Q: The target is the serine/threonine-protein kinase HipA: MRIAQILYKGERAGVLTQLDNGRFHFIYNEDWLNDDSKPSISLTLPKNQKEFDSETLFPFFYHLLPEGVNKRMICKTYKIDEDDAFGILLKASKIDTIGAVTIERV

The starting binder is a nanobody: EVQLVESGGGLVQAGGSLRLSCAASGFLIIVSRMGWYRQAPGKQRVVVASINGNGNTEYPDSVKGRFTISRDNAKNTVYLQMNSLKPEDTAVYYCAKYRGRSGNDPHWGQGTQVTVSS

This is the structural model for those sequences.
Amino acid sequence: MRIAQILYKGERAGVLTQLDNGRFHFIYNEDWLNDDSKPSISLTLPKNQKEFDSETLFPFFYHLLPEGVNKRMICKTYKIDEDDAFGILLKASKIDTIGAVTIERV
Amino acid sequence: EVQLVESGGGLVQAGGSLRLSCAASGFLIIVSRMGWYRQAPGKQRVVVASINGNGNTEYPDSVKGRFTISRDNAKNTVYLQMNSLKPEDTAVYYCAKYRGRSGNDPHWGQGTQVTVSS
Repeated sequence: MRIAQILYKGERAGVLTQLDNGRFHFIYNEDWLNDDSKPSISLTLPKNQKEFDSETLFPFFYHLLPEGVNKRMICKTYKIDEDDAFGILLKASKIDTIGAVTIERV
Repeated sequence: EVQLVESGGGLVQAGGSLRLSCAASGFLIIVSRMGWYRQAPGKQRVVVASINGNGNTEYPDSVKGRFTISRDNAKNTVYLQMNSLKPEDTAVYYCAKYRGRSGNDPHWGQGTQVTVSS
């Protein structure tokens, strides 16, 4: 099981988990959920629901992954399977921060 | 079901130290606001430490510098390290999980007795 803290503009918004069966779980931090001034991190992860489950990496996180040459370079450099989306996400977030979201391994 | 189980209380001499533990189940402490409260005989239950999902801590002046709240997210456990204990710290100590926006009705544990002798 692998766990990542999801930050939005430097503040912890939620937790992304890859379960041992390969499924993904996302849960909002309660303070984030209860604060109407804080946005949903994605339209597909709306704050009217506290937690989400998926067989595959949620689209929001999947679209943060590097593609093409950058993906291959990260996987080769850090010895990550190109099919390991969660592992790629963790390494890519340490190398380059894109937009308002950052990801910290727990 | 939310469950909170405190442990680590006992009798200690003034100037001593204790570490309280709160084992949580039915929710994740990493996404939650947690606290420690105490209640002395005949008094209201009052907060002595809190920690939010961002890891920010707060303490009243009466214990600041002596008490430290912390958590182990892997064990889903919250701790209270109490140093330089005084007889006035004698109380039942409760772990709390805050609820909703107001936090006015937390989930409570059963409590653990701390007695500080002079």

How does it sit?

A: All structures and outcomes here are computed rather than measured, so read each as a prediction. Numbering is sequential along each chain.

In CDR1, Ile30 rests on target Val15 and Val106. Val31 lies against target Val15, Ile27, Tyr28 and Asn29 and hydrogen-bonds, backbone to backbone, with target Glu30. In CDR2, Asn54 bonds to the backbone of target Arg12, whose positive charge lies near the binder's framework Arg71. In CDR3, Lys97 forms a salt bridge with target Glu30, while Arg101 forms one with target Asp36 and bonds to target Asn34's backbone.

Q: How does Asn54 to Gln alter the interaction?

A: It is predicted to enhance it. Gln54 keeps the bond to target Arg12's backbone, packs against target Arg12 and Asp31, and hydrogen-bonds to the latter. The extra methylene probably gives the amide useful reach. This becomes the working design.

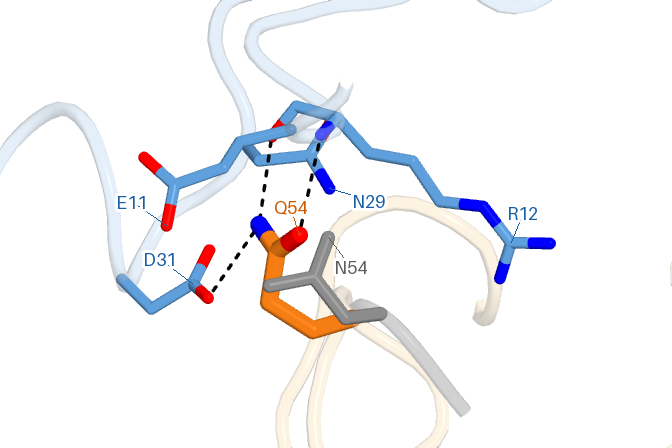
Asn54 to Gln, with the old side chain gray, the new one orange, and target Glu11, Arg12, Asn29 and Asp31 blue. The close-ups each come from a single predicted structure, whose polar contacts are dashed; the text counts only contacts that most of the models share.

Q: After Ile30 to Thr and Gly55 to Ile, how well does it bind?

A: Probably far less well, with no reliable placement. Ile30 covered target Gln5, Val15 and Val106, and Gly55 grazed target Arg12. Polar threonine may suit the valines poorly, or isoleucine may crowd CDR2. Neither mutation is kept.

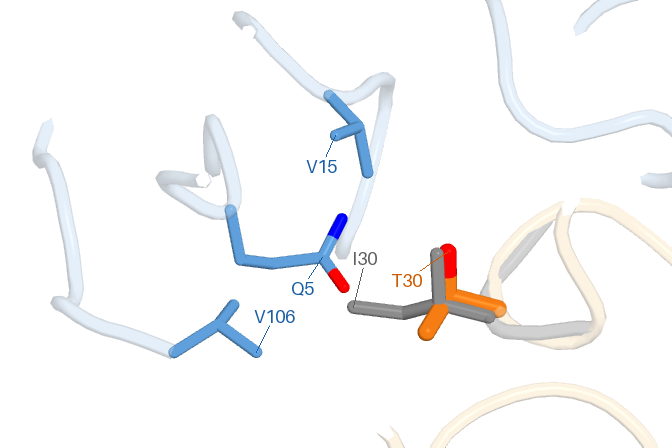
Ile30 to Thr, overlaid on the earlier pose, with target Gln5, Val15 and Val106.

Q: Briefly: Lys97 to Asp, Tyr98 to Trp, Arg101 to Glu, and binding?

A: Severely impaired in the prediction, so all are dropped. No dependable pose emerges. Tyr98 hardly met the target, but the charge reversals replace the partners of target Glu30 and Asp36 with acids, plausibly turning attraction into repulsion.

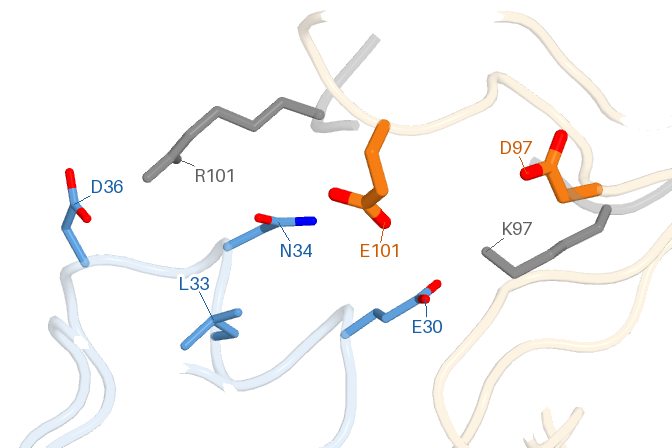
Arg101 to Glu and Lys97 to Asp, overlaid on the earlier pose, with target Glu30, Asn34 and Asp36.

Q: Do Ile30 to Leu, Ser32 to Tyr and Gly55 to Asp damage binding?

A: They don't; predicted binding improves, and all three join the working design. Leu30 still covers both target valines, leaving target Gln5 and gaining a backbone bond to target Asn29. Where serine only brushed target Glu30, Tyr32 lies against it and hydrogen-bonds to target Lys50. Asp55 pairs with target Arg12. Binder Leu28 also meets target Ile3, while Lys97 loses its salt bridge. No single mutation can be credited.

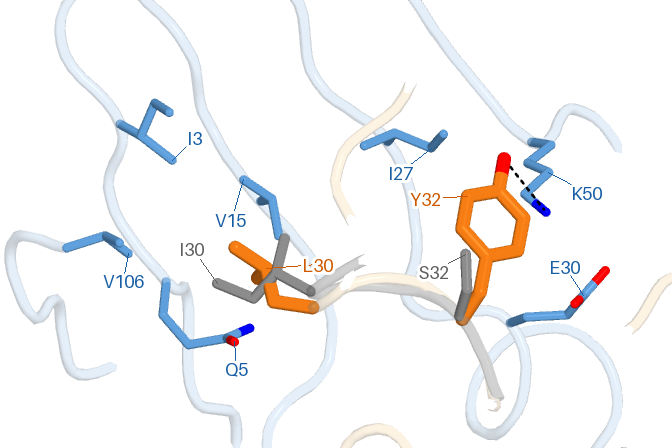
Ile30 to Leu and Ser32 to Tyr, with target Val15, Glu30, Lys50 and Val106.

Q: Are Leu28 to Val, Tyr32 to Asn and Arg101 to Tyr worth making?

A: Probably not; binding is predicted to fall sharply, leaving the pose uncertain. The shorter side chains may miss target Ile3 and Lys50, and tyrosine cannot replace arginine's charge beside target Asp36. The working design stands.

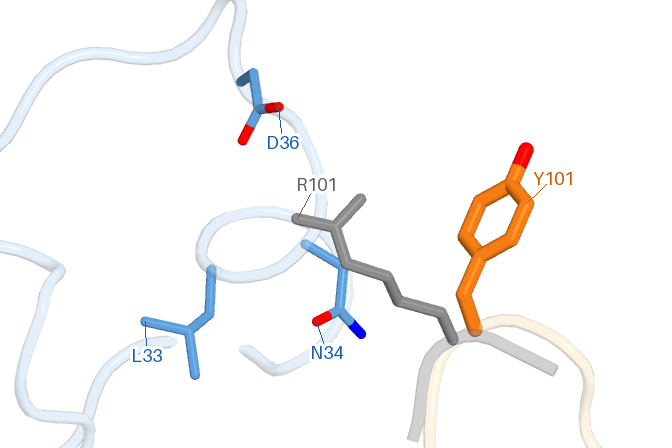
Arg101 to Tyr, with target Leu33, Asn34 and Asp36.

Q: What do Gly53 to Thr and Arg99 to Asp do to affinity?

A: No discernible effect is predicted, so neither is kept. Thr53 adds packing against target Asn29 and hydrogen bonds to target Asp31, but binder Leu30, Gln54 and Arg101 each lose a bond. Position 99, previously marginal, now puts an acid near target Glu30. Gains and losses may cancel.

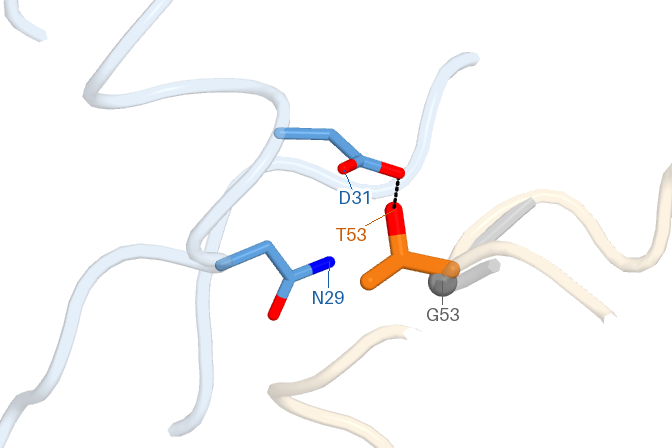
Gly53 to Thr, with target Asn29 and Asp31.

Q: How do Asp55 to Gln and Arg101 to Thr alter the interaction?

A: The modelled interaction is diminished, and both are discarded. Gln55 touches target Arg12 without a salt bridge. Thr101 loses the bridge to target Asp36 and scarcely reaches target Asn34. Either lost charge pair could contribute.

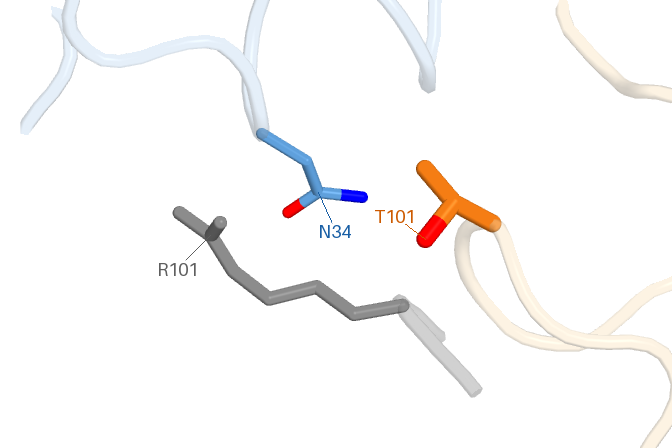
Arg101 to Thr near target Asn34, with the old binder overlaid on the new pose.

Q: After Val31 to Leu, how well does it bind?

A: Probably much less well, so valine stays. It nestles against target Val15, Ile27 and Asn29 while its backbone bonds to target Glu30; leucine yields no trustworthy pose. Both are hydrophobic, so this lone mutation suggests that size and branching matter here.

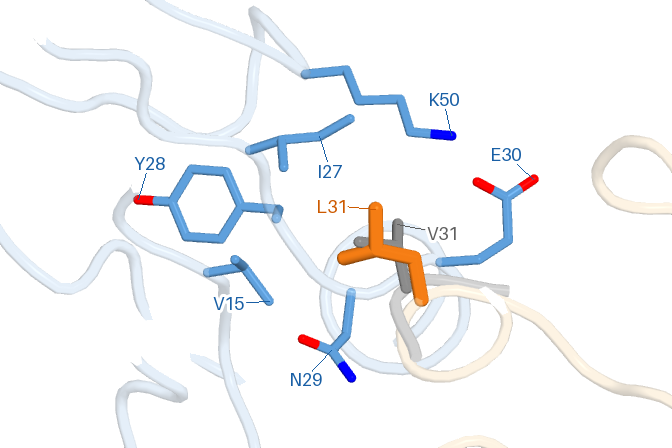
Val31 to Leu, with target Val15, Ile27, Asn29 and Glu30.

Q: Briefly: Leu28 to Val, Val31 to Asn, and binding?

A: A large predicted loss, with no settled pose, and neither is retained. Asparagine brings a polar amide to target Val15 and Ile27, where shedding water may be costly. Val28 may also fall short of target Ile3.

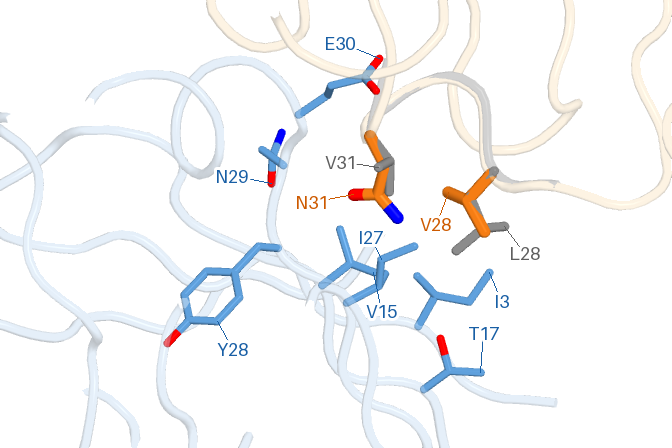
Val31 to Asn and Leu28 to Val, overlaid on the earlier pose, with target Ile3, Val15 and Ile27.

Q: Do Tyr98 to Gln and Gly100 to Leu damage binding?

A: They do; predicted binding suffers, so both go. Position 98 stays peripheral. Leu100 presses on target Glu30 and Asn34, which glycine only skimmed, but Gln54's bond to target Asp31 and Arg101's bridge to target Asp36 disappear. The added packing apparently fails to compensate.

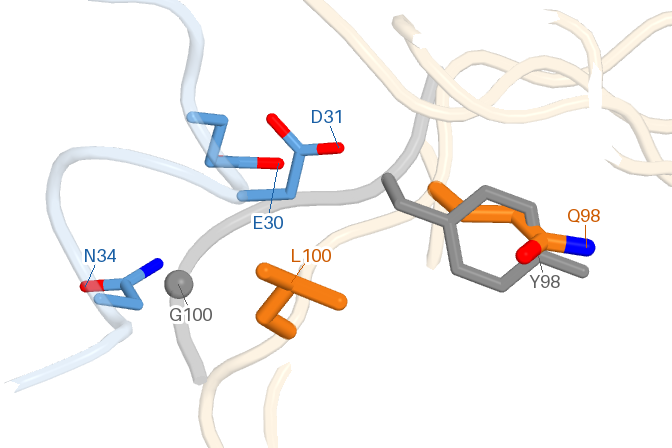
Gly100 to Leu and Tyr98 to Gln, with target Glu30, Asp31 and Asn34.

Q: Is Leu28 to Ile worth making?

A: Probably not; binding is expected to fall, so leucine stays. Isoleucine leaves target Ile3 and merely brushes target Val15 and Thr17, while Arg101 loses its salt bridge. Branching closer to the backbone seems to fit less well.

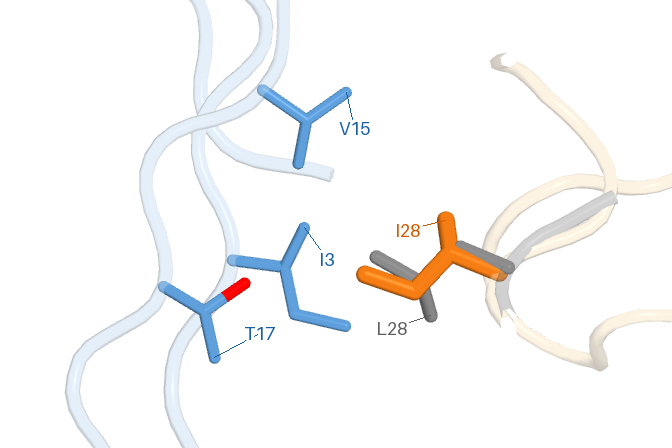
Leu28 to Ile, with target Ile3, Val15 and Thr17.

Q: What do Leu30 to Ile, Tyr32 to Thr and Arg99 to Lys do to affinity?

A: Computed affinity decreases, and the working design stands. Ile30 regains target Gln5 but loses the backbone bond to target Asn29. Thr32 keeps target Glu30 without reaching target Lys50, Lys99 makes no lasting contact, and Leu28 slips off target Ile3. A poorer CDR1 fit is a plausible cause.

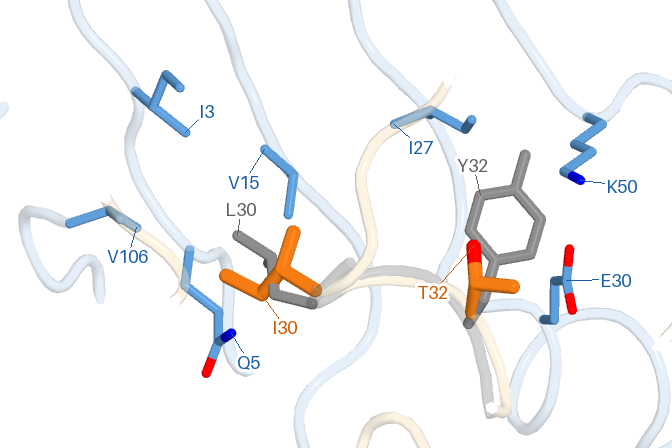
Leu30 to Ile and Tyr32 to Thr, with target Gln5, Val15, Glu30 and Lys50.

Q: How do Val31 to Arg and Tyr98 to Arg alter the interaction?

A: It is predicted to weaken greatly, with no reliable pose, and both are dropped. Tyr98 only grazed target Glu30, so the likelier problem is a long, charged side chain in valine's place by target Val15 and Ile27, though this round cannot separate them.

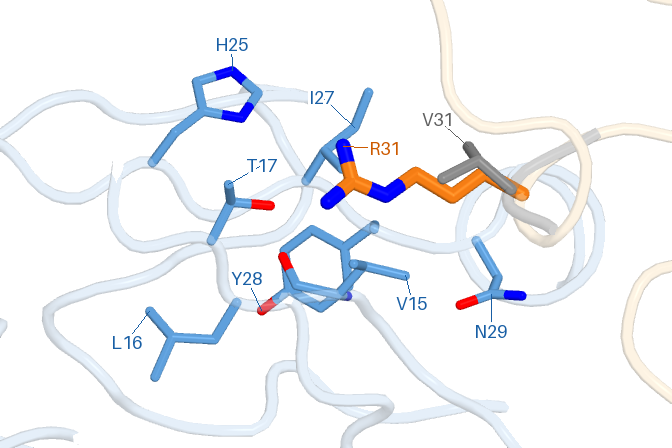
Val31 to Arg, overlaid on the earlier pose, with target Val15, Ile27 and Asn29.

Q: After Gly53 to Gln and Arg99 to Lys, how well does it bind?

A: Probably better than before, and this becomes the working design. Gln53 keeps glycine's backbone bond to target Arg12 and adds packing against target Asn29 and Asp31. Lys99 gives up a glancing contact with target Glu30. Binder Arg33 gains a salt bridge with target Asp31, although Leu30, Gln54 and Arg101 each lose a hydrogen bond. The new contacts may explain the gain, but neither mutation is tested alone.

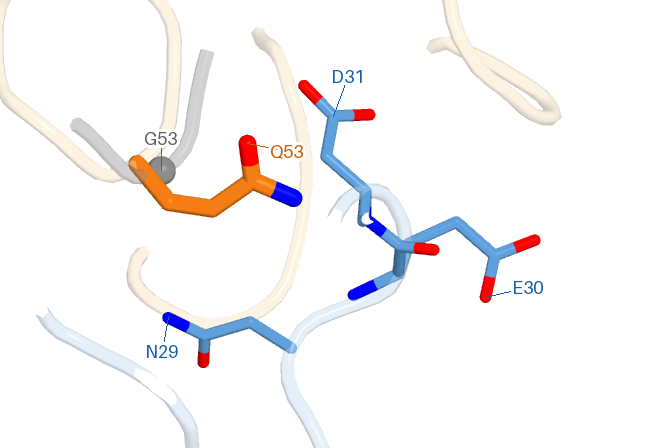
Gly53 to Gln, with target Asn29, Glu30 and Asp31.

Q: Briefly: Leu30 to Met, Arg33 to Asn, Gln53 to Arg, and binding?

A: Heavily impaired in the model, with no convincing placement, so none is kept. Asn33 lacks the charge to pair with target Asp31, Arg53 may crowd glutamine's site, and flexible Met30 may fit the target valines less well.

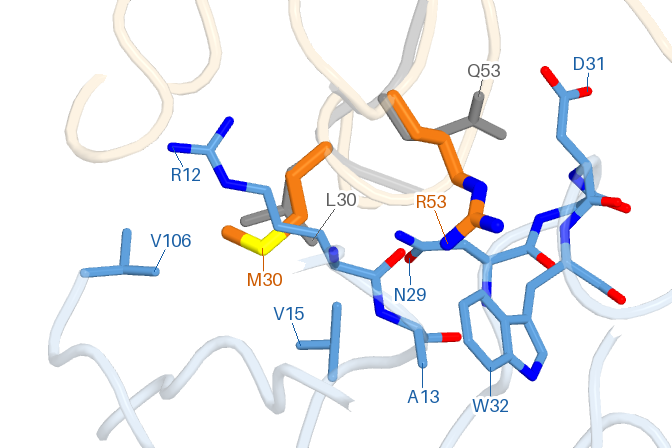
Gln53 to Arg and Leu30 to Met, overlaid on the earlier pose, with target Val15, Asn29, Asp31 and Val106.

Q: Do Leu30 to Ile, Asp55 to Gly and Pro106 to Ala damage binding?

A: They do; predicted binding suffers greatly, and all are discarded. Ile30 trades target Val106 for target Gln5, and Gly55 loses the salt bridge with target Arg12. Either could matter. Binder position 106 has no stable contact before or after, though an effect on loop shape is possible.

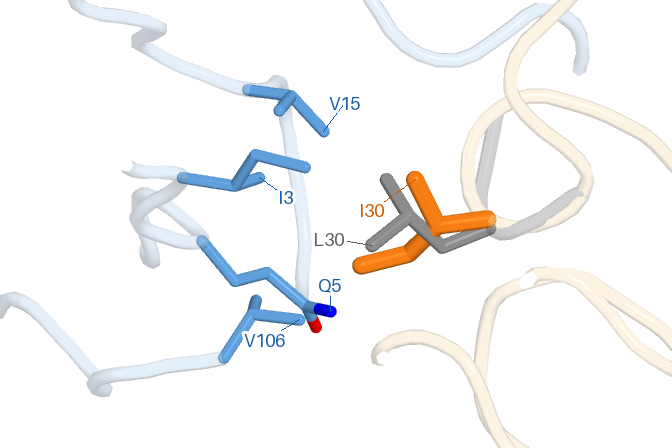
Leu30 to Ile, with target Gln5, Val15 and Val106.

Q: Are Arg33 to Leu and Gly100 to Ser worth making?

A: Probably not; a steep fall is predicted, so neither stays. Leu33 loses the salt bridge with target Asp31, while Ser100, like glycine, hardly touches the target. Gln54 regains its bond to target Asp31, apparently too little to offset losing arginine's charge or glycine's flexibility.

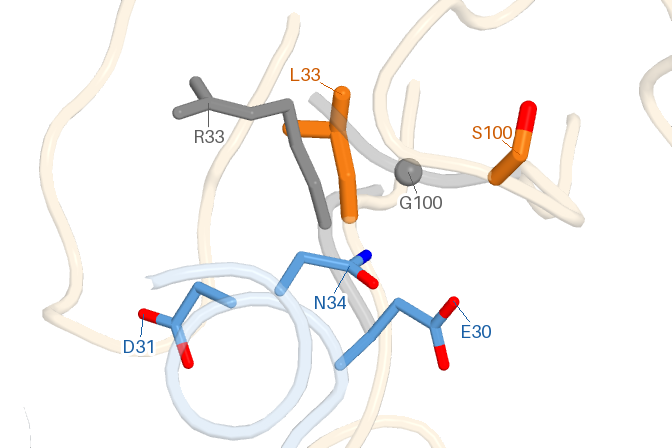
Gly100 to Ser and Arg33 to Leu, with target Glu30, Asp31 and Asn34.

Q: Which design comes out best?

A: The one carrying Leu30, Tyr32, Gln53, Gln54, Asp55 and Lys99. It is predicted to bind far better than the start, with moderate confidence in its interface: EVQLVESGGGLVQAGGSLRLSCAASGFLILVYRMGWYRQAPGKQRVVVASINQQDNTEYPDSVKGRFTISRDNAKNTVYLQMNSLKPEDTAVYYCAKYKGRSGNDPHWGQGTQVTVSS

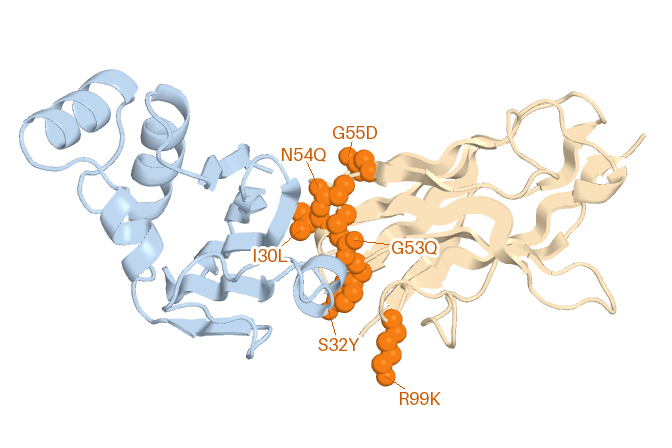
The final complex, with the target pale blue, the binder pale orange and side chains that differ from the start as orange spheres.

Q: What does this target want from a binder?

A: The predictions favor closely fitted hydrophobic side chains in CDR1: Leu28 on target Ile3, Leu30 on target Val15 and Val106, and compact Val31 on target Val15 and Ile27, with aromatic Tyr32 against target Glu30. Single mutations support Leu28 and Val31, where even similar replacements lower predicted binding.

Around that patch, they favor long amides and complementary charges: Gln53 against target Asn29 and Asp31, Gln54 against target Glu11 and Arg12, Arg33 paired with target Asp31, and Asp55 with target Arg12. Of these, only Gln54 is tested alone.

They argue against larger or polar residues at binder position 31 and against removing those charge pairs. Every round replacing Arg101 also fares worse, though always alongside other mutations, and CDR3 shows no firm contact in the final model.